# Nanobody design review: an Acidobacterium Hpt domain-containing protein

Target, an Hpt domain-containing protein from Acidobacterium (possibly a single domain of it): MALDDEKLATIQIKLDAIWKASKPALLERLATLESSCGEWLDHPENEDARQTAHDAAHKLAGVLGTFGLARGSQIASEIERIVSTPGHEPLPQMPHLLAELREMIVVKQ

Starting binder, a 120-residue nanobody (VHH): QVQLQESGGGLVQPGGSLRLSCAASGSILRLLAMGWYRQAPGKQREQVATITSKGGTIYADSVKGRFTISRDNAKNTVYLQMNSLKPEDTAVYYCNAFVLLRSGRYVNSWGQGTQVTVSS

Structure prediction before any mutation:
Amino acid sequence: MALDDEKLATIQIKLDAIWKASKPALLERLATLESSCGEWLDHPENEDARQTAHDAAHKLAGVLGTFGLARGSQIASEIERIVSTPGHEPLPQMPHLLAELREMIVVKQ
Amino acid sequence: QVQLQESGGGLVQPGGSLRLSCAASGSILRLLAMGWYRQAPGKQREQVATITSKGGTIYADSVKGRFTISRDNAKNTVYLQMNSLKPEDTAVYYCNAFVLLRSGRYVNSWGQGTQVTVSS
């Protein structure tokens, strides 16, 4: 409806502002995920790195859908699954998943 | 701090072959992985192939048996040999690298992309 269009535009401006305010913290969590995954790929026995990656991936998976990044949430969930098993050898898709996730977050305006 | 330069794209007929290259340069302490994504018009970017510093590889199901990823560690370069090309392979192909910088930070870097067009 025409009246709802004006309110929808106002709501969209507010949602954009919430995203812009949240994006730096999300990028920081992504940087933590990248660093912990890199450390784990280099040193698969590093359980602190694996657990840090797990926690960061879990939190990203839970929040990205809220900002309309359903694909980003799916990628984060796949990373979480990869890092969930102690002692499991890192899989070669990990670097590509990280790259795709960063792209999703960075390109959203 | 990392620059990726793709090359080797072009126009080719179905059944043909192309070889893509991607050279990484910059403040690189260790390259943990390099690989390729592609994005077709109107579609989401998808993984094509990855190779890790330890030699592990993974391929998208749609390219298995037709594409081969390889790397030259001395040149920090990855190659994608694309055989038996199909119109469905038409896309911009992007190089990606996961890198430990000399600063101690782990980063992902993207190339600018190279166009591959497969048309009859």

The site spanned two helical stretches of the target and their neighbouring loops. One carried the acidic E34, E39 and D42 around S35, G38 and L41. The other presented Q93, P95, H96, L98 and A99, with P92 in the preceding loop.

All structures and binding effects here were computed, and none came from experiment. Numbering is sequential along each chain and follows no antibody scheme. Residues below belong to the binder unless marked as the target's.

## 1. K54→R + L100→K

In the starting binder, K54 in CDR2 only grazed target L41 and P44, and L100 in CDR3 brushed target D42. Together the replacements were expected to help greatly, and the design became the current lead.

R54 lay against target D42 and P44, while K100 formed a salt bridge with target E39. A hydrogen bond to target D42 appeared at S53 and disappeared at Y106. Added positive charge probably suited this acidic patch, though neither replacement was tested alone.

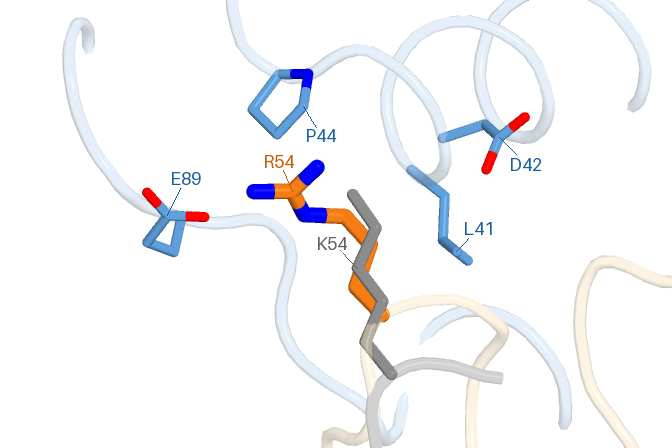
K54→R beside target L41, D42, P44 and E89, with the old side chain gray, the new one orange and target residues blue. Only one of the repeated predictions is pictured each time, with dashes for its possible hydrogen bonds; the description keeps to bonds found in a majority of the models.

## 2. T57→Y + Y106→H

T57 in CDR2 scarcely reached target P92. Y106 in CDR3 covered target E34, S35, G38 and E39, hydrogen-bonding to the last. This pair was expected to help, and both were carried forward.

Y57 remained marginal, H106 kept only target E34 and S35, and framework Y37 gained a hydrogen bond to target H96. The contacts at the replaced positions did not explain the improvement.

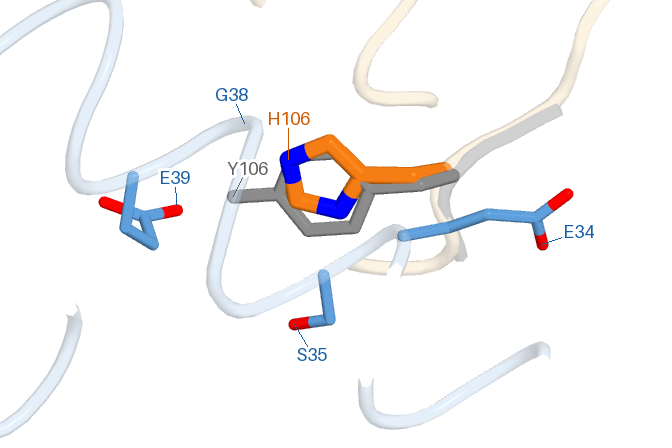
Y106→H with target E34, S35, G38 and E39.

## 3. I58→T + N108→D

I58 in CDR2 rested on target P92 and Q93, and N108 in CDR3 on target A99. Replacing both was expected to hurt badly.

T58 and the unchanged F98 lost contact with target P92 and P95, respectively, while D108 stayed on target A99. Reduced nonpolar contact or a new negative charge near an acidic surface could have been responsible.

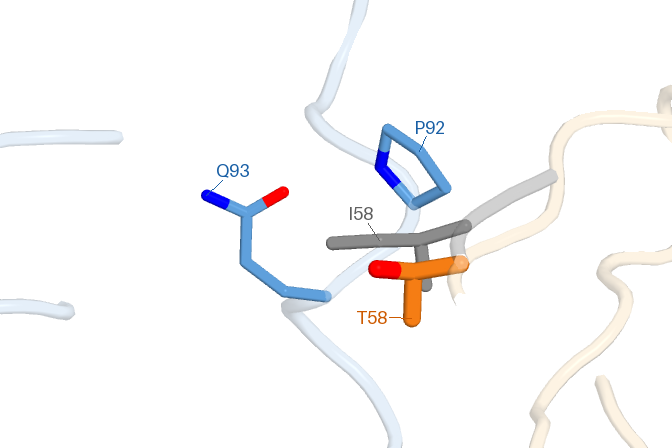
I58→T with target P92 and Q93.

## 4. L32→T + R54→G

L32 in CDR1 touched target G38 and D42, while R54 met target D42 and P44. Predicted binding hardly moved, so the current lead stayed.

T32 added contact with target L41 and a hydrogen bond to target D42, whereas G54 made no lasting contact. Either the arginine was dispensable or the threonine made up for its loss.

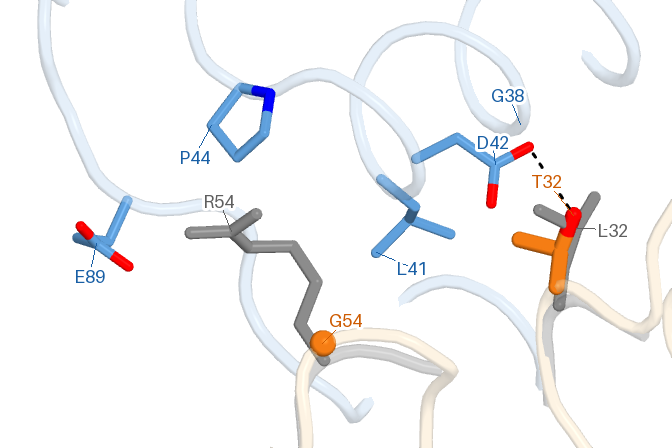
L32→T + R54→G with target G38, L41, D42, P44 and E89.

## 5. A33→L + K100→Y

A33 in CDR1 sat against target P95, and K100 paired with target E39. The combination was expected to hurt severely.

The binder could not be placed reliably, leaving no contacts to interpret. Crowding at position 33 and loss of the salt bridge were both plausible causes.

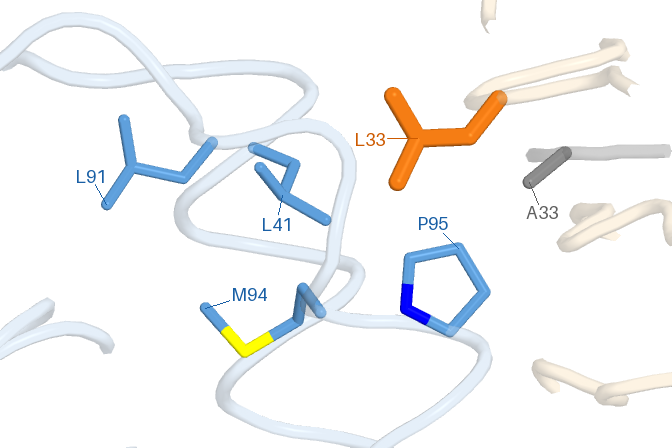
A33→L with target L41, L91, M94 and P95.

## 6. R30→Y + R54→K

R30 in CDR1 formed a salt bridge with target D42, and R54 leaned on target D42 and P44. Relative to the current lead, these replacements were expected to hurt greatly.

No dependable binding geometry emerged. Since design 4 had tolerated losing R54, suspicion fell on the missing R30 salt bridge, although that change was not isolated.

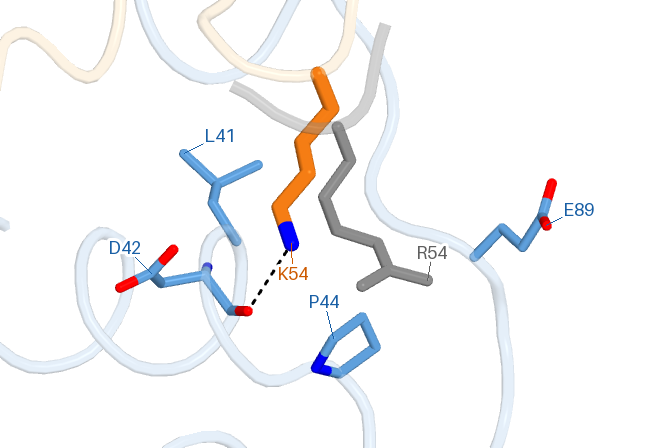
R54→K with target L41, D42, P44 and E89.

## 7. R54→K + G56→L

Within CDR2, R54 contacted target D42 and P44, while G56 skimmed target P92. The pair was expected to hurt and was not kept.

K54 hydrogen-bonded to the backbone of target D42 but left target P44, and L56 settled on target P92. S53 lost its hydrogen bond to target D42. Replacing a flexible glycine may have strained the loop enough to outweigh the new contacts.

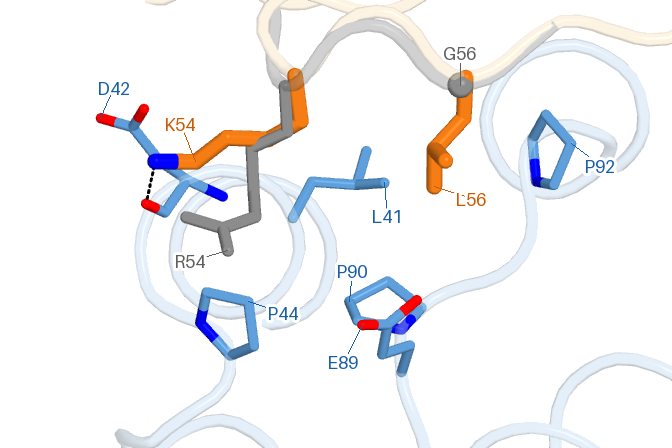
R54→K + G56→L with target D42, P44, E89 and P92.

## 8. F98→L

F98 in CDR3 spanned both helices, touching target E34, G38, P95 and L98. This replacement alone was expected to hurt badly.

The leucine made only glancing contacts, and H106 and N108 lost target E34 and A99, respectively. Gains at Y37 and T50 did not compensate. Leucine was probably too small to fill the space the ring had occupied.

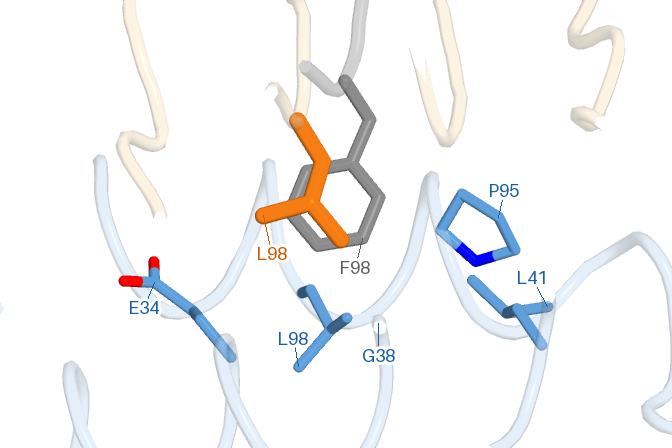
F98→L with target E34, G38, L41, P95 and L98.

## 9. T52→V + N108→L

T52 in CDR2 lay on target P92, and N108 on target A99. The changes were expected neither to help nor to hurt appreciably, and the current lead stood.

V52 added target P95, and L108 extended to target E34 and L98. The broader nonpolar contact brought no net predicted gain, though opposing effects could have cancelled.

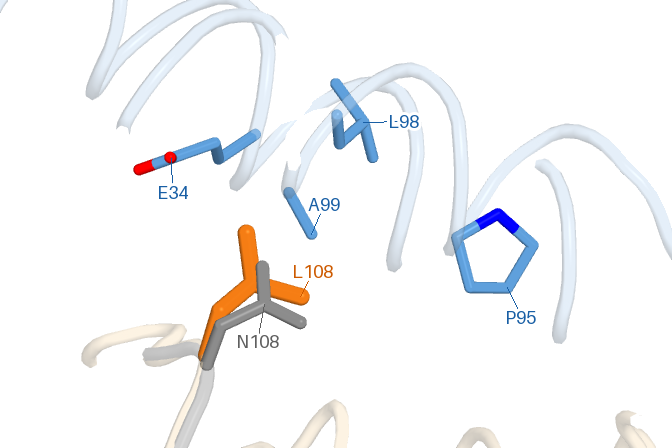
N108→L with target E34, P95, L98 and A99.

## 10. S53→Y + H106→N

S53 in CDR2 hydrogen-bonded to target D42, and H106 touched target E34 and S35. Exchanging them was expected to hurt severely.

Y53 found no stable partner. N106 bonded to the backbone of target S35 but lost target E34. Tyrosine probably could not put its hydroxyl where serine had, although either replacement could have caused the decline.

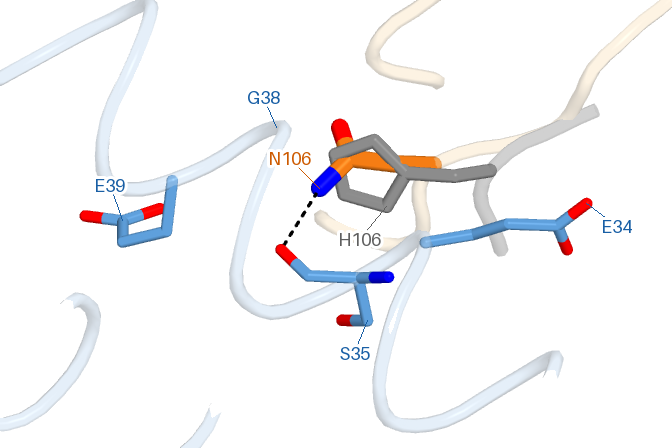
H106→N with target E34, S35, G38 and E39.

## 11. F98→W

The F98 ring lay among target E34, G38, P95 and L98. Enlarging it was expected to hurt, though less than leucine had.

W98 retained those contacts and added target C37 and L41, so lost contact was not the explanation. Together with design 8, this suggested a space suited to phenylalanine, with tryptophan too bulky.

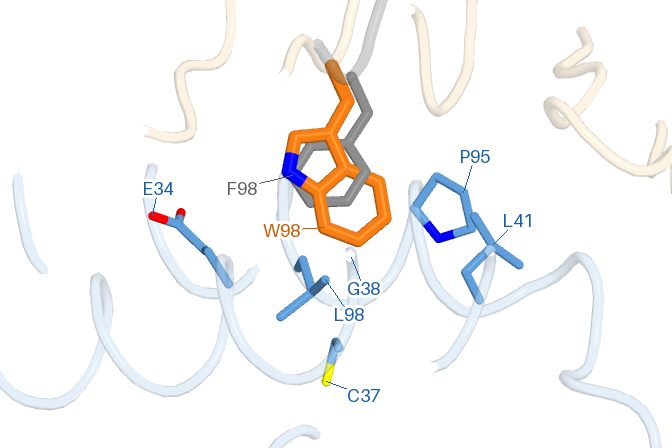
F98→W with target E34, C37, G38, L41, P95 and L98.

## 12. Y57→I

Y57 made only passing contact with target P92. Expected binding was essentially unchanged with isoleucine, and tyrosine was retained.

I57 was just as peripheral, which probably explained why ring and branched chain were interchangeable.

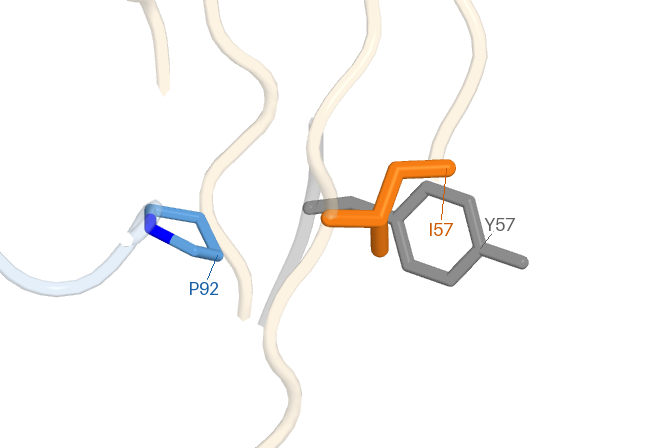
Y57→I with target P92.

## 13. L32→K + H106→L

L32 rested against target G38 and D42, and H106 against target E34 and S35. These replacements were expected to hurt greatly.

The modelled complex was too uncertain to show why. Lysine may have fitted poorly against the helix despite the nearby acids, or leucine may have been ill suited to the polar surroundings of position 106.

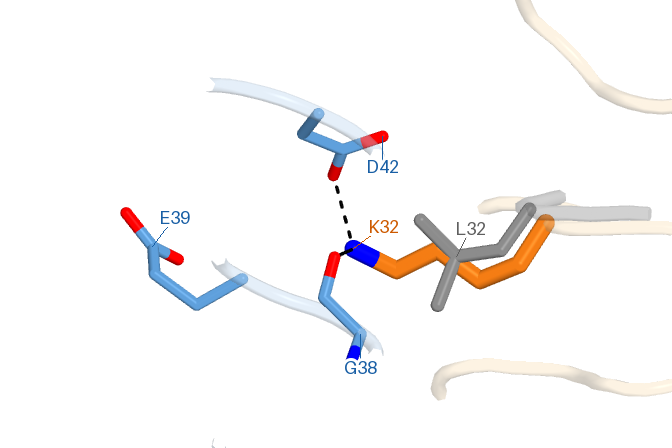
L32→K with target G38, E39 and D42.

## 14. I58→F + H106→Y

I58 covered target P92 and Q93, while H106 met target E34 and S35. The design came out about level with the current lead in predicted binding and was not adopted.

F58 kept the same partners, and Y106 regained target G38 and the hydrogen bond to target E39. Restoring tyrosine carried no evident cost in this pairing, leaving the source of the gain in design 2 uncertain.

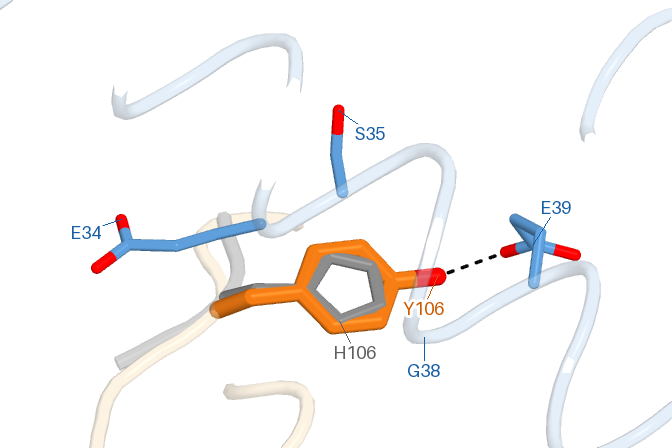
H106→Y with target E34, S35, G38 and E39.

## 15. T50→I

T50 in CDR2 just brushed target P92. Little effect on binding was expected from isoleucine, so threonine stayed.

I50 reached target H96. Apparently there was room for a larger nonpolar group here, but little reward for it.

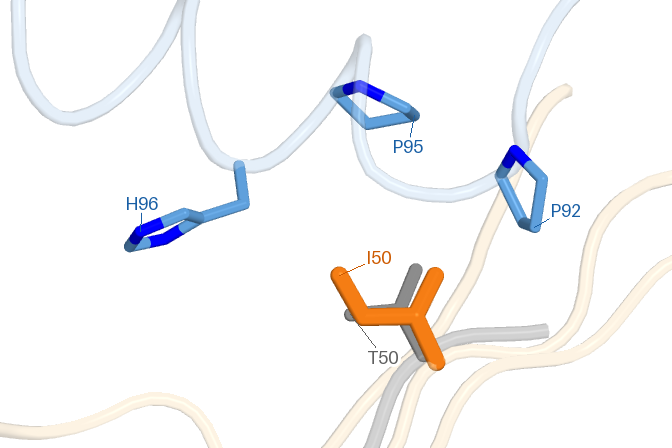
T50→I with target P92, P95 and H96.

## 16. R54→K + I58→F

R54 lay along target D42 and P44, and I58 along target P92 and Q93. The pair was expected to make no real difference and was not carried forward.

K54 kept only target D42, F58 preserved the isoleucine's contacts, and N108 gained a hydrogen bond to the backbone of target P95. Tolerance of K54 here hinted that its partner replacements had driven the losses in designs 6 and 7.

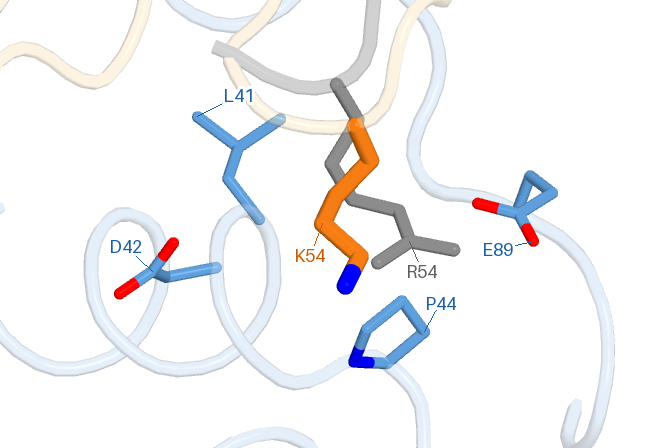
R54→K near target L41, D42, P44 and E89.

## 17. T52→Y + K100→H

T52 touched target P92, and K100 held the salt bridge to target E39. Changing both was expected to hurt badly.

The binder had no trustworthy placement. Tyrosine may have been too large where threonine and valine had fitted, and the shorter, mostly neutral histidine was probably a poor substitute for lysine.

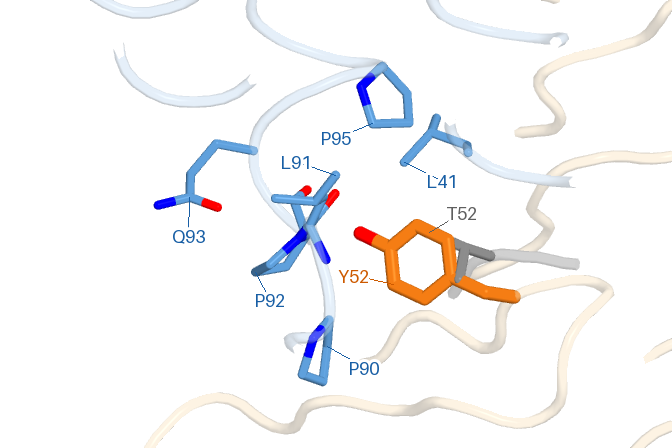
T52→Y with target L41, P92, Q93 and P95.

## 18. A33→L + H106→G

A33 abutted target P95, while H106 lay on target E34 and S35. This combination was expected to hurt severely.

Its position on the target remained unresolved. Both designs containing L33 had ended this way, suggesting a tight space, but removing the side chain at position 106 could also have contributed.

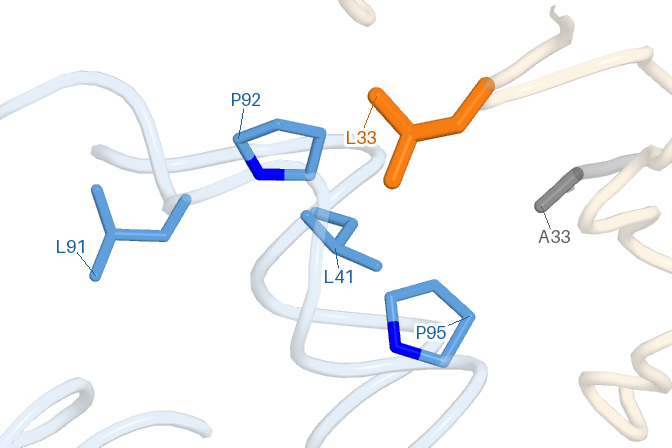
A33→L with target L41, L91, P92 and P95.

## 19. N108→I

N108 contacted only target A99. Isoleucine was expected to help, and this design became the current lead.

I108 reached target E34, L98 and A99, while T50 gained target P95 and H106 gained target E39. A nonpolar side chain probably suited the patch at target L98 and A99. Leucine had reached the same residues without a net gain in design 9, so either isoleucine's shape mattered or T52→V had masked a benefit.

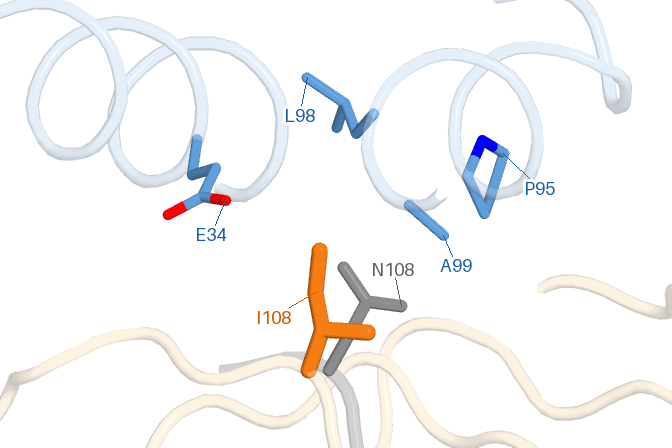
N108→I with target E34, P95, L98 and A99.

## The final design and what the target wants

Design 19 was the best overall, carrying K54→R + T57→Y + L100→K + Y106→H + N108→I. Together these were expected to help greatly relative to the start. The interface was modelled with confidence and included a salt bridge from R54 to target E89.

Final sequence: QVQLQESGGGLVQPGGSLRLSCAASGSILRLLAMGWYRQAPGKQREQVATITSRGGYIYADSVKGRFTISRDNAKNTVYLQMNSLKPEDTAVYYCNAFVKLRSGRHVISWGQGTQVTVSS

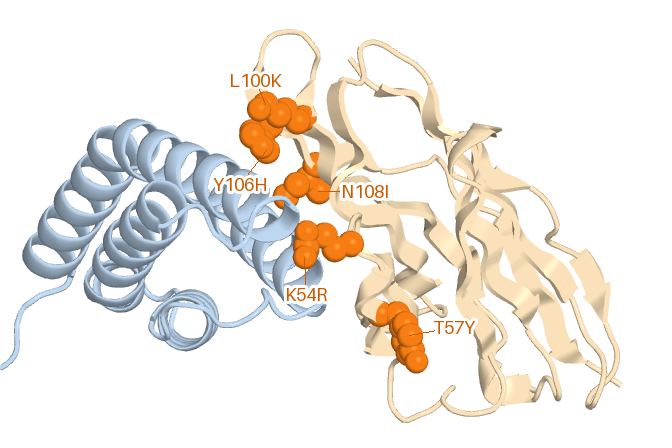
The final complex, with the target pale blue, the binder pale orange and side chains that differ from the start as orange spheres.

The predictions favored a closely fitted nonpolar centre. The clearest evidence, from single replacements, supported phenylalanine at position 98 between the helices and isoleucine at 108 beside target L98 and A99. Paired replacements suggested a small residue at 33 against target P95, a compact one at 52, and a sizeable hydrophobic one at 58 over target P92.

Along the acidic helix, the favored designs kept R30 and S53 on target D42, K100 on target E39, and histidine or tyrosine at 106, although none of these was tested alone. Positions 50, 54 and 57 appeared more permissive.

The predictions argued against shrinking or enlarging F98 and, more tentatively, against bulk at 33, 52, 53 or 56, lysine at 32, aspartate at 108, and removal of the charges at 30 and 100. Side chains that matched the available space and local chemistry were a better guide to predicted binding than extra contacts alone.